The target is a portion of vertebrate nucleolar protein 8. The site lies across two helices, a neighboring strand and nearby loops, and mixes charged, polar and hydrophobic side chains. The binder is an antibody Fv.

Target sequence: MKVNRETKRLYVGGLSQDISVADLQNQFSRFGEVSDVEIITRKDDQGNPQKVFAYINISVAEADLKKCMSVLNKTKWKGGTLQIQLAKESFLHRRIWIIKT

Starting design: VH: DVQLQESGPSLVKPSQTLSLTCSVTGDSIKNMKLSWIRKFPGNRLEYMGYVLYKDYTNYNPSLKSRISITRDTSKNQYYLDLNSVTTEDTATYYCANGRNYYWGQGTLVTVSA VL: DIVLTQSPATLSVTPGNSVSLSCRASQSVEIFLHWYQQKSHESPRLLIKYADLRMSGIPSRFRGRGRGTRFRLSINSVETEDFGMYFCQQTDDNPSTFGGGTKLEIK

Folding the sequences together gives this model.
């Protein structure tokens, strides 16, 4: 019986300044096929890094996503506390567009 | 469904490079986790490493100085190169993907003078 | 490296009886412990991932449990097609490692 996989866009917050694309790829590839990893650094008024988060695409079955959330969400990882949630397409496009412009 | 097939030489001389190809059909490898795993005589399995989207790699530290895993998405193939082989590298080599959900049939590589 | 110790090495069973296979990790691997079956002249087949999640198409007589360092694979009412090698694998830490296997054979 074939397992249904769907591509989800995840918001991944609570990241340290040192997080790499490879770190995110390695961590989330344990649950599904990861692509389109984008790390975003929000800066304060003085241009210092204040908040690091990421968006990732993951092709994943619902059961695997539940395991991902139960194990990773709100846990400490590489100096930060992960916050993982589904991202809406419109929210993601607005966020990326604002940062790039 | 996805199918994987290993190909390459079955006999390699010591000190040479073992080079294998995994050909994938049924889906694009672009976003797949693409692994190599080997089974030694005596049924011991060793995870060698993988390549991910944008060619990010993760190698078994015991092999890191000798191993290279690469891919060609236009051919839907990925590759193992293991340098400076010895008789201890004699094993059945498997390609696998999707967190090891799809496996090739395996290919025996013998390292002998 | 995380060492996975599988026991017993060989398990002889009469079809219809139930068995339990053990995998013990040298340190916690949380839920990142997976079970494979490998029959002679075949590639490994993933049975269970994340300790307890049965893969599509795997009969319900296969059941995994465990978290941390101690894991078990149960097979209720063993059938003749179940005989072969069983391996556990951890994917919590690099490098990923496998157990030495349990051979399930007919009594």
């Amino acid at each position: 019986m074939k397992v249904n996989r769907e591509t989800k866009r995840l918001y991944v917050g609570g990241l340290s300044q040192d997080i790499s694309v490879a770190d995110l790829q390695n961590q989330f590839s344990r649950f599904g096929e990861v692509s389109d990893v984008e790390i975003i650094t929000r800066k304060d008024d003085q241009g210092n890094p204040q908040k690091v988060f990421a968006y990732i695409n993951i092709s994943v079955a619902e059961a695997d996503l539940k395991k991902c959330m139960s194990v990773l969400n709100k846990t400490k990882w590489k100096g930060g506390t992960l916050q993982i949630q589904l991202a809406k397409e419109s929210f993601l496009h607005r966020r990326i567009w604002i940062i790039k412009t | 469904d996805v199918q994987l097939q290993e190909s390459g030489p079955s006999l390699v001389k010591p000190s040479q490079t073992l080079s294998l190809t995994c050909s994938v059909t049924g889906d694009s490898i672009k976003n797949m986790k693409l692994s190599w795993i080997r089974k030694f005589p005596g049924n011991r399995l060793e995870y060698m490493g993988y390549v991910l989207y944008k060619d990010y790699t993760n190698y078994n530290p015991s092999l890191k100085s000798r191993i290279s895993i690469t891919r060609d998405t236009s051919k839907n193939q990925y590759y193992l190169d293991l340098n400076s082989v010895t008789t201890e590298d004699t094993a059945t080599y498997y390609c696998a993907n999707g967190r090891n959900y799809y496996w090739g049939q395996g290919t025996l590589v013998t390292v002998s003078a | 490296d995380i060492v996975l110790t599988q026991s017993p090495a060989t398990l002889s069973v009469t079809p219809g009886n139930s068995v339990s296979l053990s995998c013990r990790a040298s340190q916690s691997v949380e839920i990142f412990l997976h079970w494979y079956q490998q029959k002679s002249h075949e590639s490994p087949r993933l049975l269970i991932k994340y300790a307890d999640l049965r893969m599509s198409g795997i009969p319900s007589r296969f059941r995994g449990r465990g978290r941390g360092t101690r894991f078990r694979l149960s097979i209720n009412s063993v059938e003749t097609e179940d005989f072969g090698m069983y391996f556990c694998q951890q994917t919590d830490d690099n490098p990923s490692t496998f157990g030495g296997g349990t051979k399930l054979e007919i009594k």

All structures and effects described here are a model's predictions and have not been verified by measurement. Numbering is sequential along each chain rather than following an antibody scheme. Binder residues are labelled heavy or light, and all others belong to the target. Each mutant is built on, and compared with, the working design, meaning the best so far.

## Mutant 1: light 53 and 56

In light CDR-L2, arginine goes in place of Leu53, which rests against Ala63, and methionine in place of Ser56, which grazes Met1 and Lys2. What follows is a predicted impairment of binding, so neither is kept. Light Arg53 now lies against Lys67, and light Met56 against Lys2. Arginine may be unwelcome beside a lysine, but the two mutations cannot be judged separately.

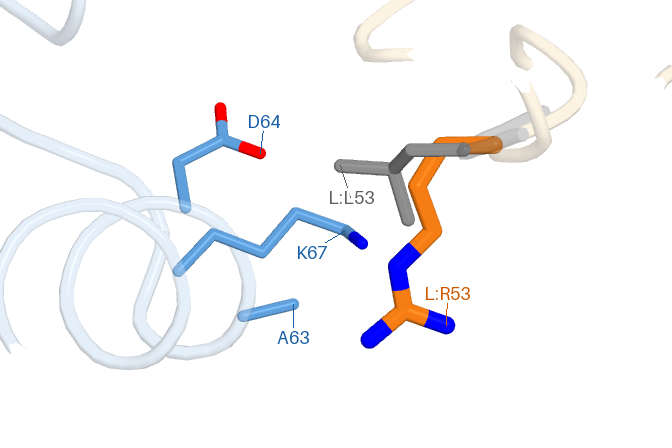
Arginine in place of light Leu53 near Ala63, Asp64 and Lys67, with the old side chain gray, the new one orange and target residues blue. The close-ups each come from a single predicted structure, whose polar contacts are dashed; some don't hold up in repeat predictions, and the text doesn't count them.

## Mutant 2: light 32

Tryptophan goes in place of light Phe32, which sits in CDR-L1 against Arg30, Phe31 and Val71. One would expect this mutant to bind about as tightly as the working design, which stays unchanged. The larger ring trades Phe31 for Leu72, while light Thr91 gains a hydrogen bond to Arg30 and light Tyr50 loses one. Gains and losses seem to cancel.

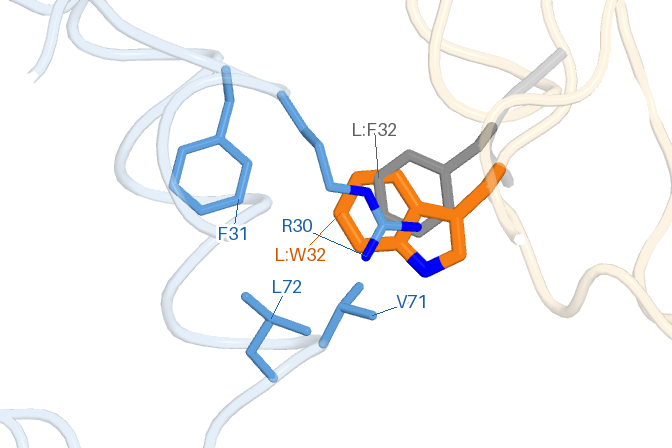
Tryptophan in place of light Phe32, with Arg30, Phe31, Val71 and Leu72.

## Mutant 3: heavy 56

Arginine goes in place of heavy Tyr56, a CDR-H2 residue covering Val21, Ala22 and Gln25. What this does, in the model, is sharply reduce binding, and it is dropped. No reliable bound structure emerges. This largely nonpolar patch probably offers a positive charge little compensation for shedding water.

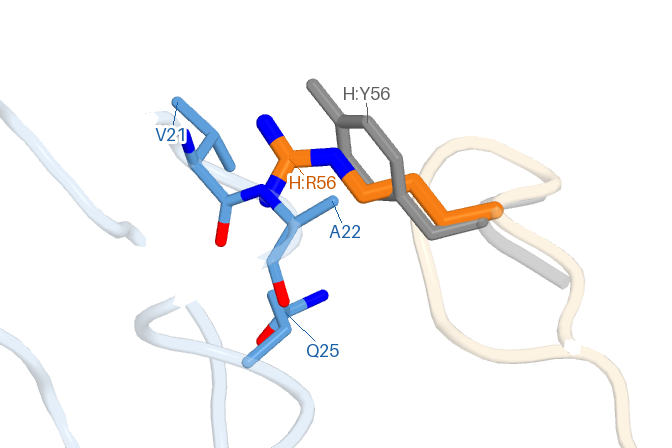
Arginine in place of heavy Tyr56, overlaid on the working design's pose, with Val21, Ala22 and Gln25.

## Mutant 4: light 53

Tyrosine goes in place of light Leu53, the neighbor of Ala63. Engineered into the working design, the mutation is predicted to loosen binding greatly, so leucine stays. The model cannot place this mutant with confidence. Perhaps there is too little room against the helix for a rigid ring.

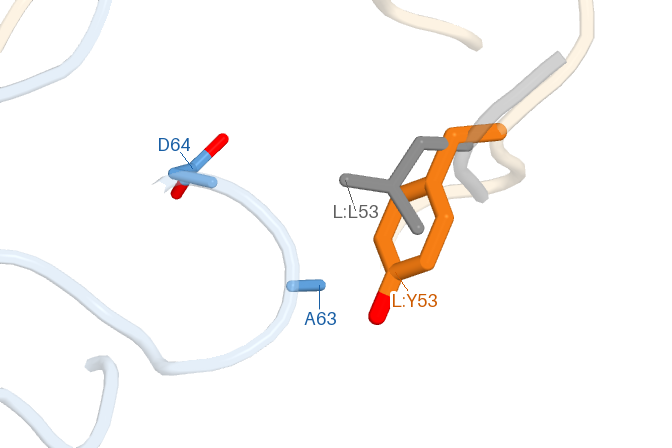
Tyrosine in place of light Leu53, with Ala63 and Asp64.

## Mutant 5: heavy 31

Aspartate goes in place of heavy Asn31, which touches Ser35 from CDR-H1. Carrying it, the binder is severely impaired in predicted binding, and asparagine is retained. The complex is too uncertain to inspect. Since the two side chains have nearly the same shape, charge is the likely cause: Glu33 and Asp36 already make this stretch of the target acidic.

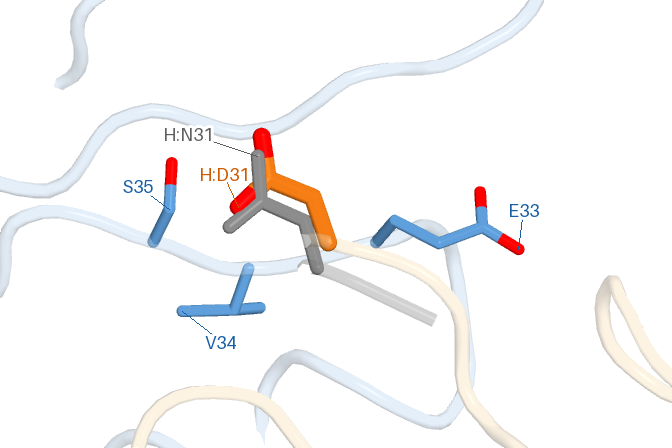
Aspartate in place of heavy Asn31, with Glu33, Val34 and Ser35.

## Mutant 6: heavy 99

Leucine goes in place of heavy Arg99, which lies in CDR-H3 against Arg30 and Phe31, close to the like charge of Arg5. Our calculations indicate that this favors complex formation, and the mutant becomes the working design. Leucine touches the same two residues, so it probably preserves the packing while relieving repulsion from Arg5.

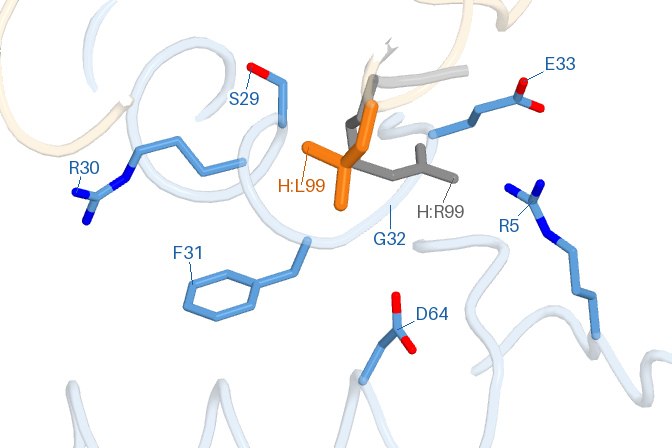
Leucine in place of heavy Arg99, with Arg5, Ser29 through Glu33, and Asp64.

## Mutant 7: heavy 31 and 33

In heavy CDR-H1, aspartate goes in place of Asn31, beside Ser35, and glutamate in place of Lys33, which brushes Ser29, Arg30 and Glu33. The predicted consequence is a major impairment of binding, and both are discarded. No dependable pose results. Added negative charge near Glu33 is again suspect, but the aspartate was damaging alone, so the glutamate's share is unknown.

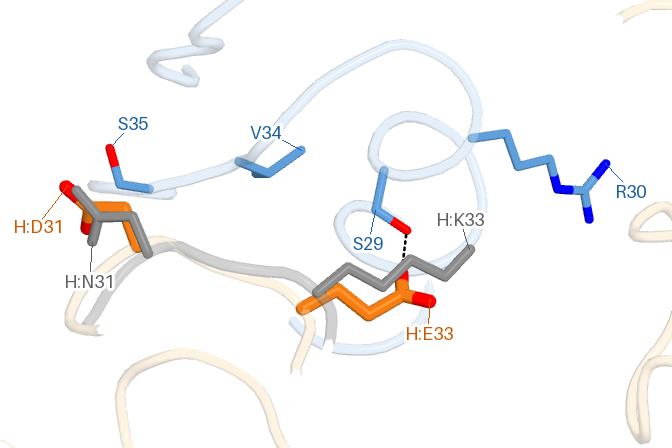
Aspartate and glutamate in place of heavy Asn31 and Lys33, with Ser29, Arg30, Val34 and Ser35.

## Mutant 8: heavy 52

Methionine goes in place of heavy Leu52, which nestles against Gln25 and Ser29 from CDR-H2. This mutant is expected to bind about as tightly as the working design, so leucine remains. Methionine keeps both contacts, suggesting that a flexible hydrophobic chain can fill the same space.

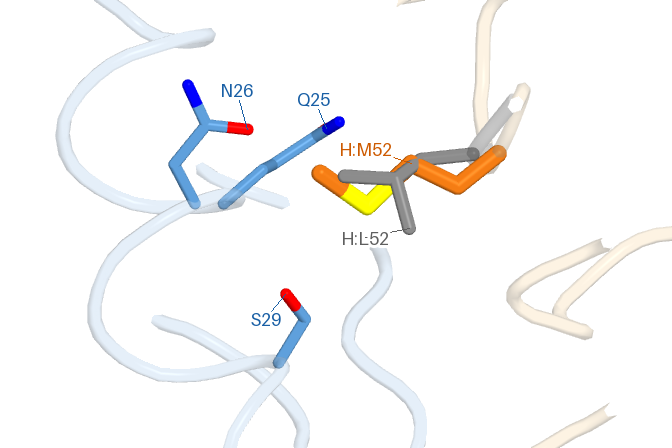
Methionine in place of heavy Leu52, with Gln25, Asn26 and Ser29.

## Mutant 9: heavy 52

Isoleucine goes in place of heavy Leu52, on that same surface of Gln25 and Ser29. Its modelled effect is to reduce binding, and it is not adopted. Isoleucine holds Gln25 but loses Ser29. Unlike leucine and methionine, it branches right next to the backbone, which may keep it from spanning both residues.

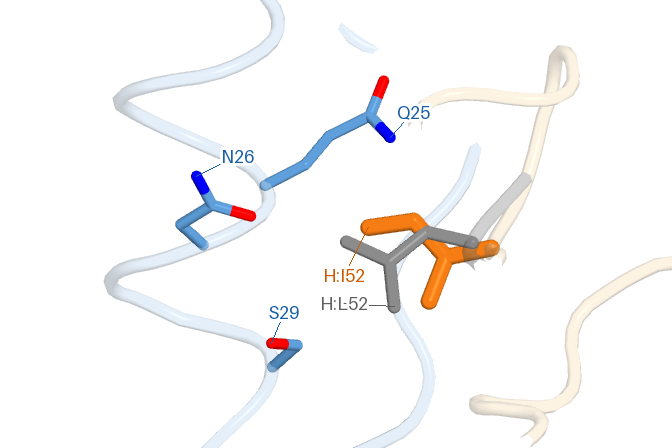
Isoleucine in place of heavy Leu52, with Gln25, Asn26 and Ser29.

## Mutant 10: light 32

Lysine goes in place of light Phe32, the ring against Arg30, Phe31 and Val71. Built into the working design, it loosens predicted binding drastically and is set aside. The model finds no convincing arrangement. Lysine gives up the broad hydrophobic face that phenylalanine and tryptophan share and brings positive charge toward Arg30, and either could be costly.

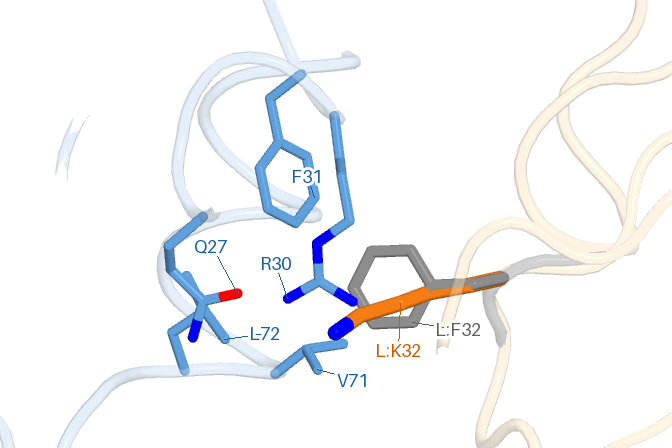
Lysine in place of light Phe32, overlaid on the working design's pose, with Gln27, Arg30, Phe31, Val71 and Leu72.

## Mutant 11: heavy 99 and light 53

Tyrosine goes in place of heavy Leu99, which contacts Arg30 and Phe31, and phenylalanine in place of light Leu53, which contacts Ala63. With both, the binder is greatly impaired in computed binding, so the leucines stay. There is no trustworthy structure to examine. The result fits the earlier trouble with a ring at light 53, leaving the effect of heavy Tyr99 unresolved.

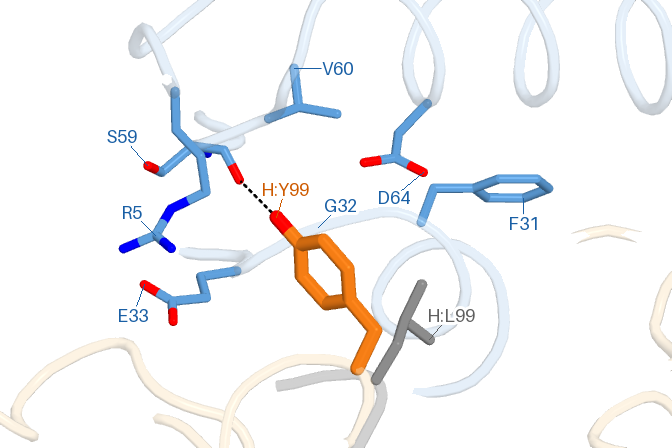
Tyrosine in place of heavy Leu99, with surrounding residues including Arg5, Phe31, Glu33 and Asp64.

## Mutant 12: heavy 101

Glutamate goes in place of heavy Tyr101, a CDR-H3 residue that only skims Val3. The calculations indicate that this favors complex formation, and it joins the working design. Glutamate settles against Val3 and forms a salt bridge with Arg5. That charge pairing probably outweighs the contacts lost between heavy Asn31 and Ser35 and between heavy Tyr53 and Asp36.

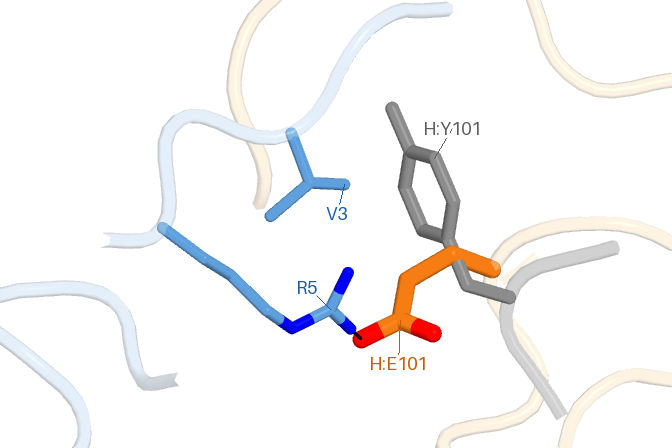
Glutamate in place of heavy Tyr101, with Val3 and Arg5.

## Mutant 13: heavy 32 and light 92

Arginine goes in place of heavy Met32, which leans on Glu33 from CDR-H1, and phenylalanine in place of light Asp92, which forms a salt bridge with Arg30 from CDR-L3. What follows for predicted binding is impairment, and neither is carried forward. Heavy Arg32 pairs with Glu33 but also approaches Arg5. Light Phe92 offers Arg30 a backbone hydrogen bond instead of the salt bridge, and light Phe32 shifts off Phe31 and Val71. Either mutation could be responsible.

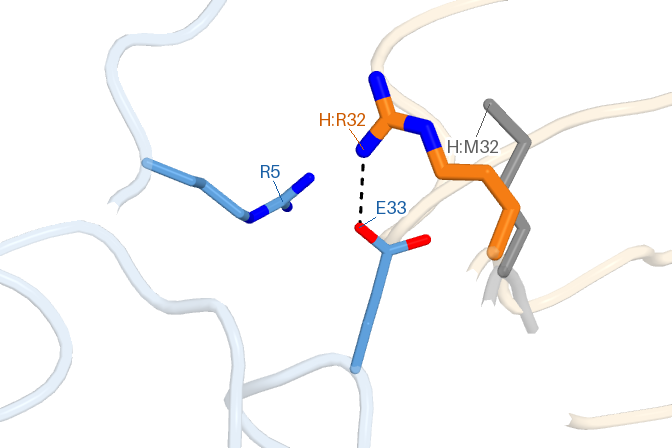
Arginine in place of heavy Met32, with Arg5 and Glu33.

## Mutant 14: heavy 32

Arginine alone goes in place of heavy Met32, against Glu33. One would expect this mutant to bind more weakly than the working design, so methionine stays. The salt bridge with Glu33 forms again, still close to Arg5, and heavy Tyr56 slips off Ala22. A new salt bridge apparently need not pay when a like charge sits next door.

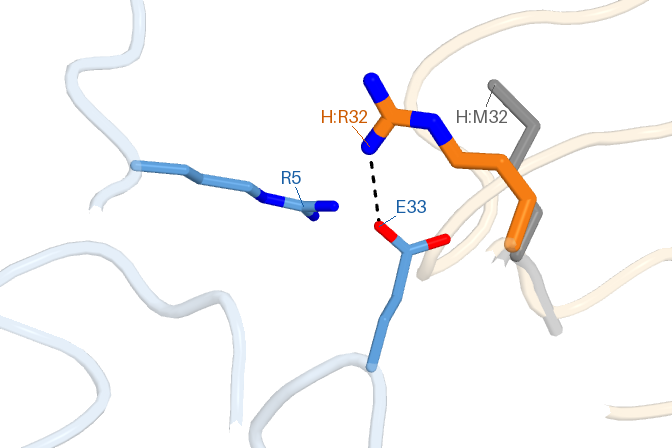
Arginine in place of heavy Met32 as a single mutation, with Arg5 and Glu33.

## Mutant 15: heavy 99 and light 91

Arginine returns in place of heavy Leu99, now only lightly touching Arg5 and Ser29 through Gly32, and serine goes in place of light Thr91, which grazes Arg30. What the pair does, basically, is leave predicted binding about as it was, and the working design stands. Light Ser91 remains marginal. Heavy Arg99 is near Arg5 again, but hydrogen bonds to the backbone of Ser29 and Gly32 and forms a salt bridge with Glu33. These bonds, or the negative charge of heavy Glu101, may offset the repulsion, though a role for serine cannot be excluded.

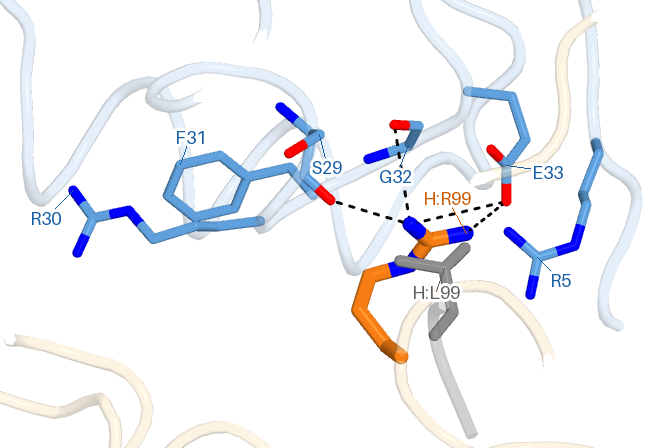
Arginine in place of heavy Leu99, with Arg5 and Ser29 through Glu33.

## Mutant 16: heavy 56 and light 55

Leucine goes in place of both heavy Tyr56, now resting on Ala22, and light Met55, which touches Met1 from CDR-L2. Engineered into the working design, the pair is predicted to tighten binding, and both are kept. Heavy Leu56 reaches Gln25 as well as Ala22, while light Leu55 maintains the contact with Met1. A snugger nonpolar fit is plausible, but neither mutation can be credited alone.

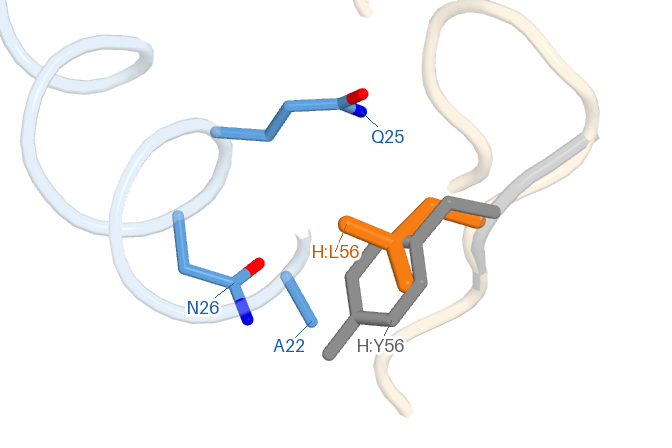
Leucine in place of heavy Tyr56, with Ala22, Gln25 and Asn26.

## Mutant 17: heavy 52

Methionine is tried in place of heavy Leu52 in this new background, where leucine still meets Gln25 and Ser29. Carrying it, the binder is essentially unchanged in predicted binding, and leucine is retained. Methionine adds Asn26 to its contacts, and heavy Lys33 and Tyr53 gain hydrogen bonds, but heavy Leu99 loses Arg30. Extra contacts do not necessarily bring a net gain.

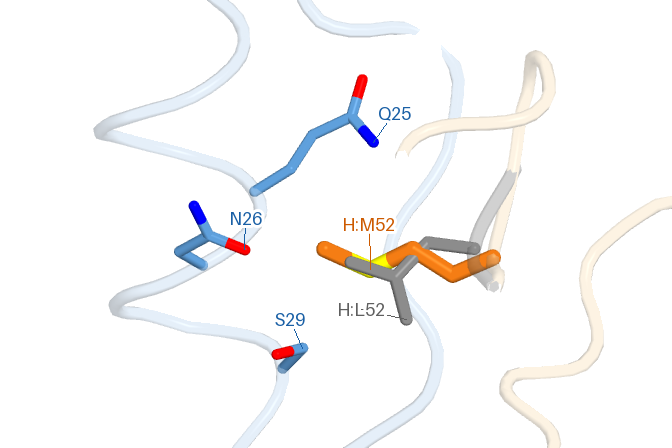
Methionine in place of heavy Leu52, beside Gln25, Asn26 and Ser29.

## What the predictions favor

The best design is mutant 16, with leucine in place of heavy Tyr56, heavy Arg99 and light Met55, and glutamate in place of heavy Tyr101. It is predicted to bind far better than the starting design, through a confidently modelled interface.

Final design: VH: DVQLQESGPSLVKPSQTLSLTCSVTGDSIKNMKLSWIRKFPGNRLEYMGYVLYKDLTNYNPSLKSRISITRDTSKNQYYLDLNSVTTEDTATYYCANGLNEYWGQGTLVTVSA VL: DIVLTQSPATLSVTPGNSVSLSCRASQSVEIFLHWYQQKSHESPRLLIKYADLRLSGIPSRFRGRGRGTRFRLSINSVETEDFGMYFCQQTDDNPSTFGGGTKLEIK

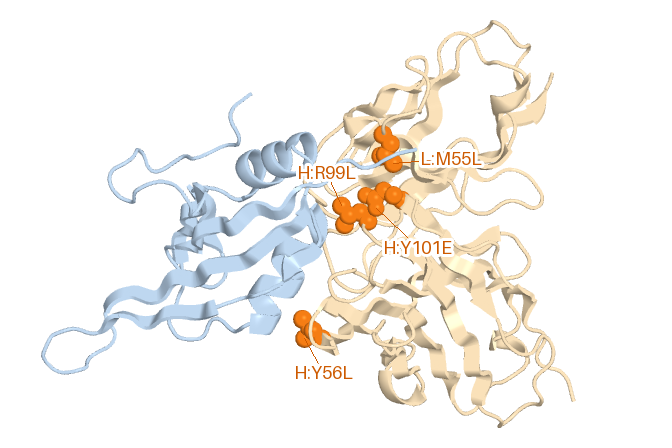
The whole final complex, with the target pale blue, the binder pale orange and side chains that differ from the start as orange spheres.

The predictions favor hydrophobic cover over Arg30 and Phe31, from leucine at heavy 99 and an aromatic ring at light 32. Along the helix from Ala22 to Ser29, they favor leucine or methionine at heavy 52 and a nonpolar residue such as leucine at heavy 56. Leucine also suits light 53, against Ala63.

Around this packing, the modelled charges complement the target: heavy Glu101 pairs with Arg5, light Asp92 with Arg30, light Lys49 with Asp64 and light Asp52 with Lys67. Heavy Tyr50, heavy Tyr53 and light Tyr50 supply hydrogen bonds. Of these residues, only heavy Glu101 has its contribution isolated by a mutant.

The predictions argue against positive charge at light 32 or heavy 56, and against uncompensated positive charge near Arg5, as at heavy 32 or 99. They also disfavor negative charge at heavy 31, branching next to the backbone at heavy 52, and a bulky ring at light 53.